Engineer: Which surface of the target does the binder cover? These are the two chains I have, the first a BadM/Rrf2 family transcriptional regulator, possibly only one domain of it.

Target sequence: MRLTLFSDYTLRVLIYLGIKGGELATVGEIAEAYGISRNHLMKVVHHLATEGLVETVRGKGGGMRLAQAADAVVLGKVVRRTEASTALVECFDPATSECRIEGACNLQRFLGEALQAFYKVLDGYTLADLLRKRTRLRAILMPDLTGTARAGTRPAGRATPRR

Starting binder sequence: DEENFSEEEREILAELRALGEEPEIDKKEFKRILERRLKEGKKNFDELGLKIIEIFDEHPNYSDELKGLFFRFWFEAQ

Modelled complex:
């Protein structure tokens, strides 16, 4: 089972904005930080703005930021919406199903229960929970923006001088 | 319309506006309309998508589920 790229990028944008802590970020800087398509991110931003999770500011010095507190962004809700039309197996999608036993299939019921359990686990977590390692995430994603540039590129362990 | 859309793209927008007037929007019909765009290639698809978002703003009968389906389709149809 694999989440879609749309879900992945949606979560990445939310994480990046959470790390920024309310400062504005541009599509360009997020695309550069993750090495991903600006076109895809623009579409993700439109999605998040439509959901009320992101607000955009137009003009020079503009960008985007979270529209809700990180502890109010429930991961299960986010992923359900980005995965809304994903059928785990053929028979979950009535428009395209070719399953001959669809009406009597216990497998469909069992997989439905598993899918609900998956989302129930995610309902127990917020974006704030993803940000618990914010200092490390910031060093990886924003090495030149933190004033602590190269923290993620410094040699592991500064040599402690021996006395 | 001053947009540089093809006749088929303009027809898609007209269909989505008409569908938005129905009290309950058929998800299957919505999917069918979106999938027609694949025949056009991708030249105007980003701009077409922006117009579709405007239609959602004008037509509150489009549910969050249908909007989410559109955003995923728009994202994936690169």
């Amino acid at each position: 089972m694999r989440l879609t790229l749309f879900s992945d990028y949606t979560l990445r944008v939310l994480i990046y904005l959470g790390i920024k802590g309310g400062e504005l970020a541009t599509v360009g800087e997020i695309a550069e930080a993750y090495g991903i398509s600006r076109n895809h991110l623009m579409k993700v931003v439109h999605h998040l703005a439509t959901e009320g999770l992101v607000e955009t500011v137009r003009g020079k010095g503009g960008g985007m930021r979270l529209a809700q507190a990180a502890d109010a962004v429930v991961l299960g809700k986010v992923v359900r919406r980005t995965e809304a039309s994903t059928a785990l197996v053929e028979c979950f999608d009535p428009a395209t199903s070719e399953c001959r036993i669809e009406g009597a299939c216990n497998l469909q019921r069992f997989l439905g229960e598993a899918l609900q359990a998956f989302y129930k686990v995610l309902d127990g977590y917020t974006l704030a929970d993803l940000l618990r390692k914010r200092t490390r995430l910031r060093a990886i994603l924003m090495p030149d923006l933190t004033g602590t540039a190269r923290a993620g590129t410094r040699p592991a362990g500064r040599a402690t001088p021996r006395r | 319309d001053e947009e540089n859309f093809s006749e088929e793209e303009r027809e898609i927008l007209a269909e989505l506006r008409a569908l938005g007037e129905e009290p309950e929007i058929d998800k299957k019909e919505f999917k069918r309309i979106l999938e027609r765009r694949l025949k056009e290639g991708k030249k105007n698809f980003d701009e077409l998508g922006l117009k579709i978002i405007e239609i959602f703003d004008e037509h509150p009968n489009y549910s969050d589920e249908l909007k989410g389906l559109f955003f995923r389709f728009w994202f994936e149809a690169q």

Analyst: It covers a mostly helical face. At its centre is a greasy patch, target residues L5, F6 and Y9 beside H40, V44, H46, H47 and T50. Charged and polar groups surround it: the target's N39 and K43 on one side, E51, R81 and the S85-T86 loop on the other. Everything here, poses and rankings alike, comes from computation; nothing has been measured at the bench.

The binder reaches this face with helices 3 and 4. On helix 3, D46 hydrogen-bonds to the target's N39 and pairs with K43, while L50 and I53 rest against H46. On helix 4, D64 pairs with R81, F71 and F75 fill the greasy patch, R72 reaches T4, F6 and T86, and W74 covers M42, K43 and H46. Q78, in the tail, meets N39 and H40.

Engineer: The first candidate carries D46->S, D64->E and Q78->M. That touches both salt bridges, to K43 and R81, and the tail's hydrogen bond to N39. How does it fare?

Analyst: Predicted affinity falls by a large margin, and the starting design remains the running best. The model offers no pose reliable enough to read new contacts from. A likely factor is lost polarity near K43, since serine has no charge and methionine is nonpolar, but the three substitutions can't be separated.

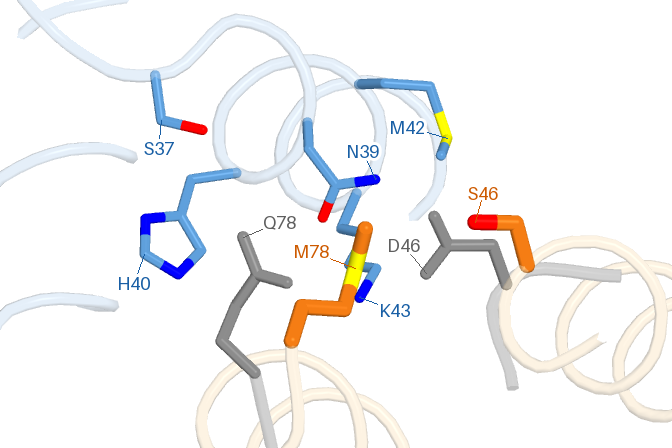
Gray old and orange new side chains for Q78->M and D46->S, laid onto the earlier pose, near the target's N39, H40 and K43 in blue. Each close-up shows one of several predicted models, with close polar atoms joined by dashes; the text goes by what most predictions agree on, which may be fewer bonds.

Engineer: Next come R72->G and F75->Y on helix 4. R72 lies along T4, F6 and T86 and hydrogen-bonds to T86; F75 sits among L5, F6, Y9, H40 and V44, and its backbone hydrogen-bonds to H40.

Analyst: This one is predicted to bind far more weakly, so the running best stands. Again the interface can't be read with confidence. Glycine has no side chain to replace arginine's reach, and tyrosine brings a polar hydroxyl to a greasy pocket; either could contribute.

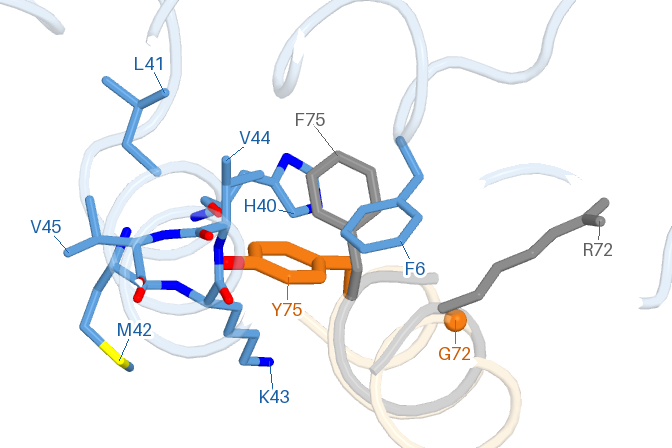
F75->Y and R72->G laid onto the earlier pose, with the target's F6, H40, K43 and V44 among the residues drawn.

Engineer: What about L50->I with F71->M? L50 touches H46, and F71 covers F6, H46, H47 and T50.

Analyst: It comes out behind in the prediction, plainly but not drastically, and isn't carried forward. I50 only grazes H46, and M71 keeps H47 and T50 while losing F6 and H46. Methionine lacks the flat aromatic ring of phenylalanine, which may explain the thinner contact at that position.

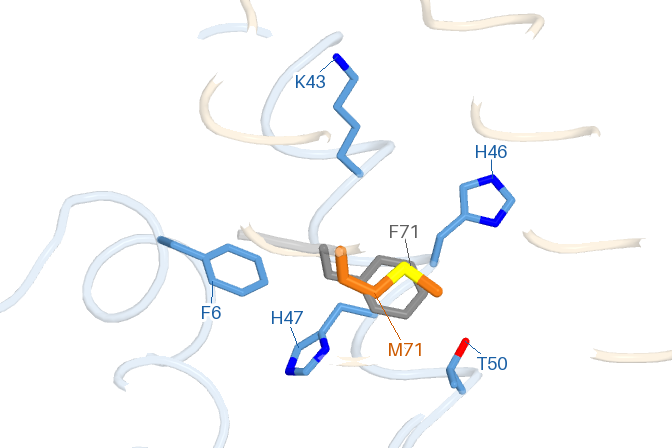
F71->M beside the target's F6, K43, H46, H47 and T50.

Engineer: Now both central phenylalanines change: F71->A and F75->R. The old pair spans the greasy patch from L5 and F6 to H47 and T50.

Analyst: Predicted affinity drops steeply, and the running best is unchanged. No dependable pose emerges. Probably the patch loses too much: alanine is small, and arginine puts a charge where the target is largely nonpolar.

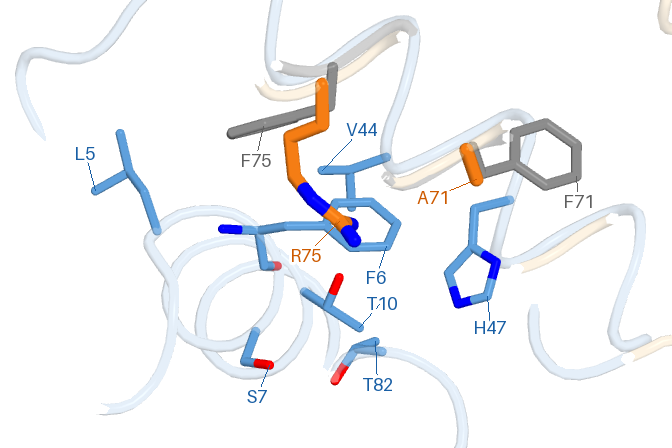
F75->R and F71->A laid onto the earlier pose, with the target's L5, F6, V44 and H47 among the residues drawn.

Engineer: Then L50->A and D64->E, one at the H46 contact and the other at the salt bridge with R81. Glutamate keeps the charge, so does the pair hold up?

Analyst: Not in the prediction, where it ranks behind the running best and is set aside. The new contacts are too uncertain to describe. Alanine offers H46 less side chain than leucine, a possible cause, though the part played by the longer glutamate remains open.

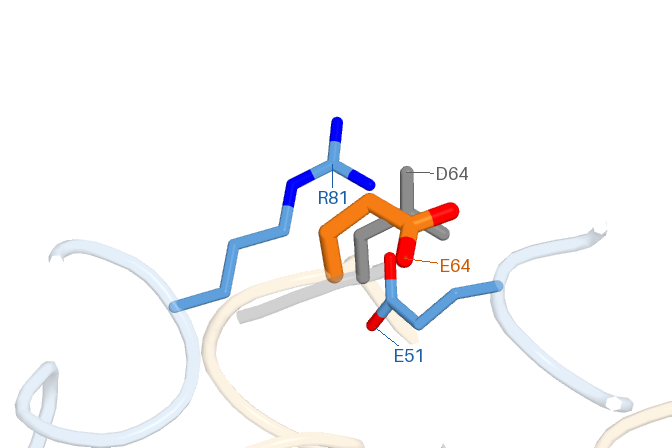
D64->E near the target's E51 and R81.

Engineer: E29->Y in helix 2 and F56->M in helix 3 lie away from the target; neither old residue has a steady contact. Do they matter?

Analyst: They seem to: predicted affinity decreases, and the running best stays. Neither new residue gains a steady contact with the target, so the interface doesn't explain the drop.

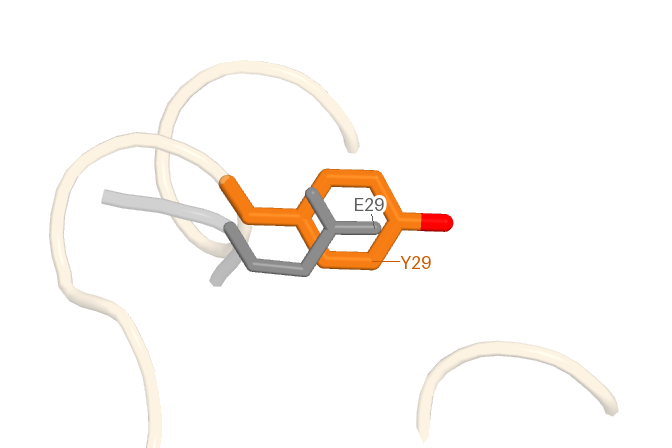
E29->Y, with no target residue close enough to be drawn.

Engineer: This candidate combines D64->N, F71->Y and Q78->T. The old residues hold R81, the F6-to-T50 patch, and N39 with H40.

Analyst: The prediction barely moves, so the running best is kept. N64 gives up the salt bridge and sits against T50. Y71 retains H46, H47 and T50 and adds a hydrogen bond to T50, but loses F6. T78 still meets N39 and H40 and now hydrogen-bonds to K43. Elsewhere, L50 loses H46 and W74 loses its backbone hydrogen bond to K43. These gains and losses may roughly cancel.

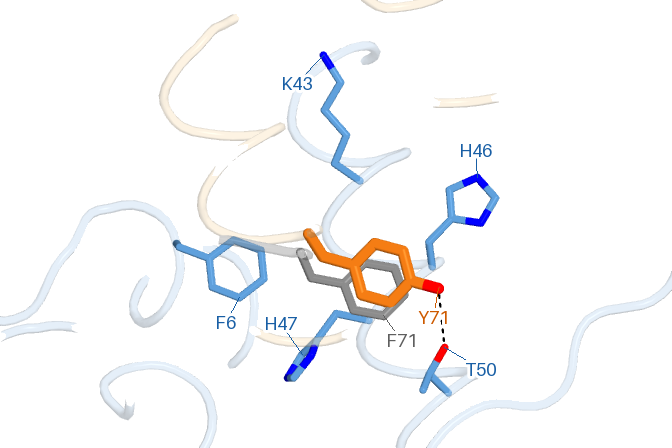
F71->Y beside the target's F6, K43, H46, H47 and T50.

Engineer: Next are E22->Q, in a loop, and G68->S, on helix 4. Neither original residue has a steady contact with the target.

Analyst: The pair comes out ahead in the prediction and becomes the running best. S68 now hydrogen-bonds to the target's E51 and lies against R81, and the binder's K27 gains a hydrogen bond to S85. Q22 still touches nothing. Serine's small polar side chain suits the charged edge, which makes it the likelier contributor, although the two were not tested apart.

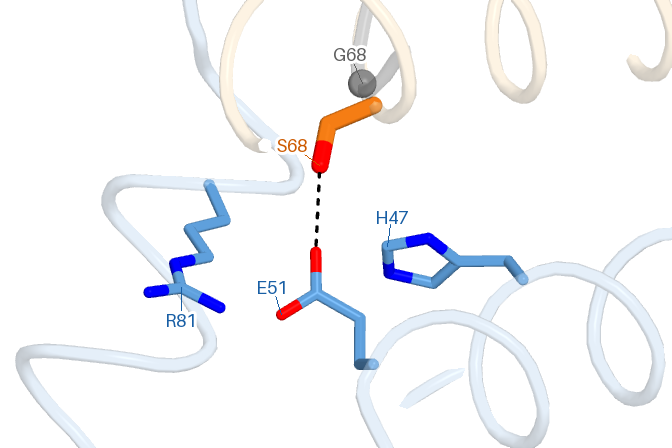
G68->S near the target's H47, E51 and R81.

Engineer: On that new background, L50->V, E65->H and F71->W. L50 touches H46, E65 only brushes A84, and F71 still fills its patch. Would a larger aromatic help?

Analyst: It doesn't in this company: the candidate is predicted to bind much more weakly, and the running best holds. There is no trustworthy pose to inspect. Tryptophan may be too bulky for the space phenylalanine occupies, but the other two substitutions could share the blame.

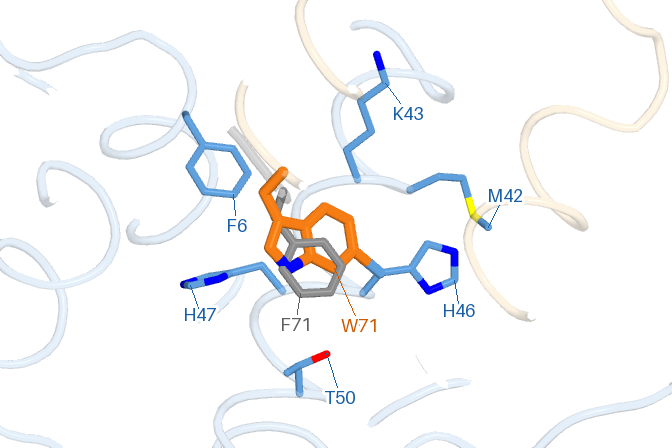
F71->W beside the target's F6, M42, K43, H46, H47 and T50.

Engineer: D64->E returns, now with F75->Y. D64 pairs with R81 but also sits near E51, a like charge. F75 has its original greasy surroundings.

Analyst: Predicted affinity again falls sharply, leaving the running best in place. The contacts can't be read reliably. Glutamate keeps the negative charge, so it offers no relief from E51, and tyrosine again adds polarity among nonpolar neighbours. Which matters more is unresolved.

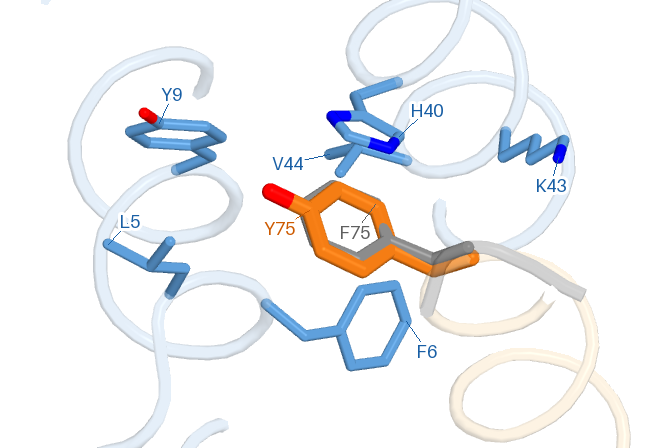
F75->Y beside the target's L5, F6, Y9, H40, K43 and V44.

Engineer: What if the charge at 64 goes altogether? The substitutions are D64->P and L69->H, where L69 only lightly touches A84 and S85.

Analyst: Predicted affinity rises, and this candidate is the new running best. P64 lies against R81 without the salt bridge, while H69 packs against S85 and hydrogen-bonds to it. R72 regains contact with T4, and K27 loses its bond to S85. Removing the like charge near E51 and placing a polar ring by S85 both look favourable, but their shares are unknown.

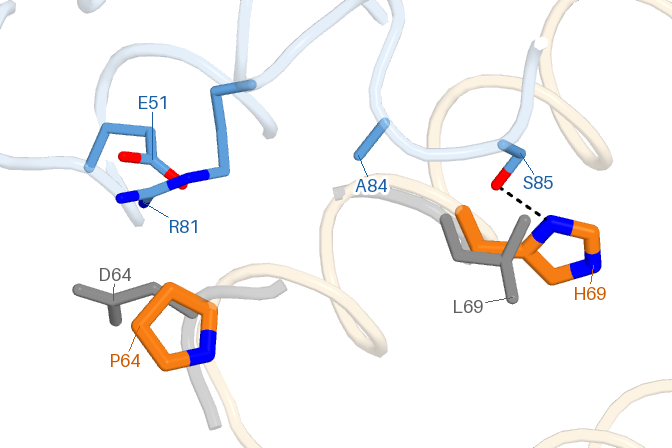
D64->P and L69->H near the target's E51, R81, A84 and S85.

Engineer: Now Y62->F, in the loop before helix 4, and Q78->D in the tail. Y62 has no steady target contact, and in this background Q78 makes only marginal contact with N39 and K43.

Analyst: The pair falls far behind in the prediction, and the running best stays. The model gives no firm contacts for either new residue. An acid near K43 is sensible on charge alone, so the contacts leave this result unexplained.

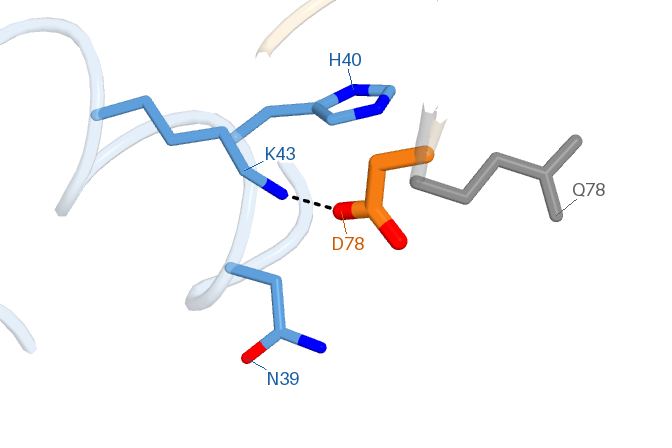
Q78->D near the target's N39, H40 and K43.

Engineer: Q78->D again, this time with I52->V and F73->L, two residues that don't steadily touch the target. Is the tail substitution itself the trouble?

Analyst: Apparently not by itself, since this candidate ranks level with the running best, which is retained. D78 forms a salt bridge with K43, hydrogen-bonds to N39 and packs against H40, as opposite charges would favour. E65 also pairs with R81, but R72 trades its hydrogen bond to T86 for packing. That casts some suspicion on Y62->F in the previous candidate, though nothing isolates it.

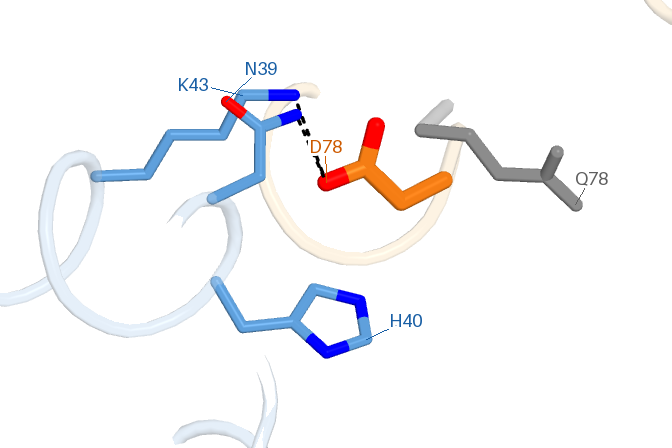
Q78->D, in the candidate with I52->V and F73->L, near the target's N39, H40 and K43.

Engineer: Next, F71->L and Q78->S. F71 covers F6, H46, H47 and T50; Q78 still has only its marginal contacts.

Analyst: The predicted loss is large, and the running best remains. L71 keeps H46 and H47 but drops F6 and T50. S78 gains a hydrogen bond to K43, while L50 and I53 both lose H46. Leucine is greasy but not aromatic, so it may cover this patch less well.

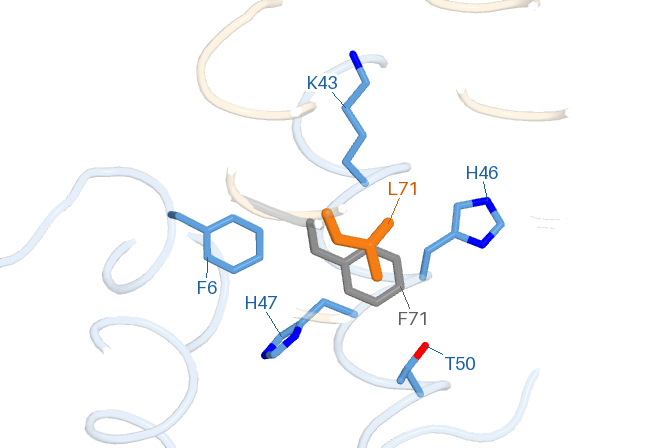
F71->L beside the target's F6, K43, H46, H47 and T50.

Engineer: K67->Y and R72->S, both on helix 4. K67 hardly reaches T50, while R72 packs on T4 and F6 and hydrogen-bonds to T86.

Analyst: Predicted affinity declines markedly, so nothing is carried forward. Y67 does settle against T50, and S72 keeps F6 and bonds to S85, but T4 and T86 are lost. I53, P64 and H69 also lose contacts with H46, R81 and S85 respectively. Serine is much shorter than arginine, which fits the reduced reach.

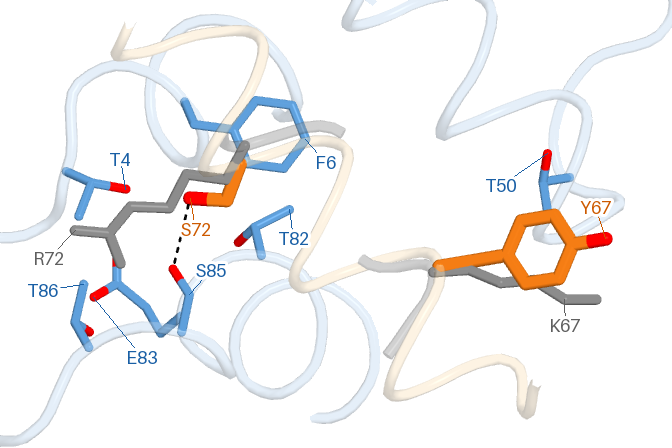
R72->S and K67->Y near the target's T4, F6, T50, S85 and T86, among others.

Engineer: Q78->D once more, with R17->K in helix 1 and R37->M in helix 2. Neither arginine has a steady contact with the target.

Analyst: Here the candidate is predicted to bind more tightly and takes over as the running best. D78 again pairs with K43, hydrogen-bonds to N39 and packs on H40. K17 and M37 stay clear of the target. The acid's charge suits K43, but the same contacts brought no gain beside I52->V and F73->L, so the companions may matter in ways the interface doesn't show.

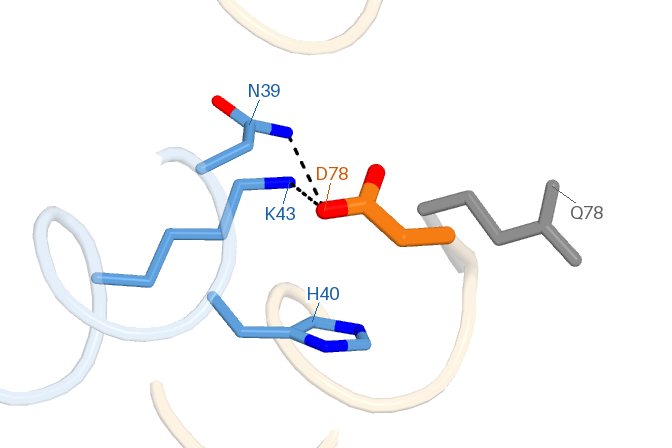
Q78->D, in the candidate with R17->K and R37->M, near the target's N39, H40 and K43.

Engineer: And F71->R with F75->H? Those phenylalanines still hold the central patch, F75 also through its backbone bond to H40.

Analyst: The prediction puts it far behind, and the running best is untouched. No pose is solid enough to interpret. Arginine's charge and histidine's polarity are both poor matches for a largely greasy patch, a reasonable inference given how the other substitutions at these positions fare.

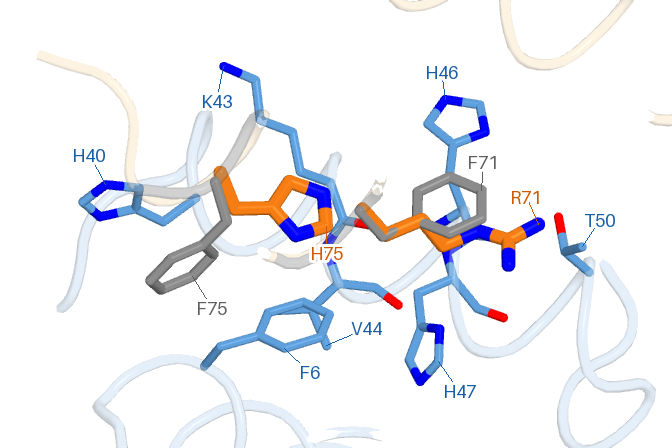
F75->H and F71->R laid onto the earlier pose, with the target's F6, H40, V44, H46 and H47 among the residues drawn.

Engineer: Which design stands at the end?

Analyst: The one with R17->K, R37->M and Q78->D, built on E22->Q, G68->S, D64->P and L69->H. Its predicted affinity is far above that of the starting design, and its modelled interface is confident.

Final binder sequence: DEENFSEEEREILAELKALGEQPEIDKKEFKRILERMLKEGKKNFDELGLKIIEIFDEHPNYSPELKSHFFRFWFEAD

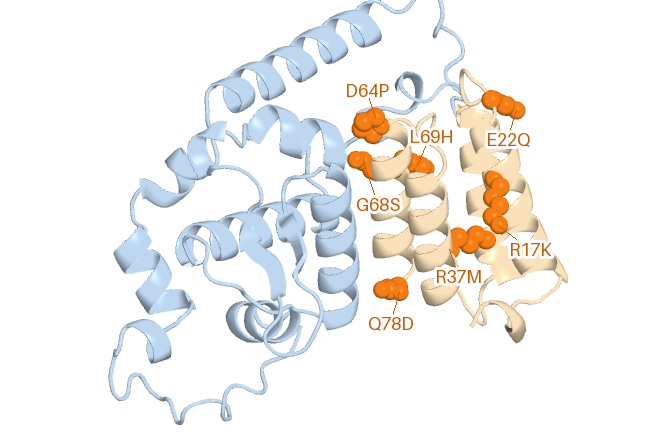
The whole final complex, target pale blue and binder pale orange, with side chains that differ from the start as orange spheres.

Engineer: So what does this target want from a binder?

Analyst: Above all, the predictions favor aromatic, greasy side chains at its centre. F75 is best left alone: every candidate replacing it, with tyrosine, arginine or histidine, falls far behind, though always alongside another substitution. F71 is nearly as demanding. Only tyrosine appears in a candidate that holds level; those with methionine, leucine, alanine, tryptophan or arginine all lose ground. L50 seems worth keeping against H46, since the sets with isoleucine, alanine or valine all rank lower.

Around that core, the predictions favor matching the target's polar groups. R72 should stay long enough to reach T4 and T86, as the glycine and serine sets both fall steeply. Near K43 and N39, an acid at 78 makes fitting contacts, but its benefit depends on its companions. D46 makes similar contacts and is best kept, although its only replacement came in a group.

By E51 and R81, small S68 and uncharged P64 belong to sets that gain, as does H69 beside S85. Glutamate at 64 appears only in sets that lose. Finally, residues away from the interface aren't free to change: E29->Y with F56->M costs predicted affinity without altering a steady contact.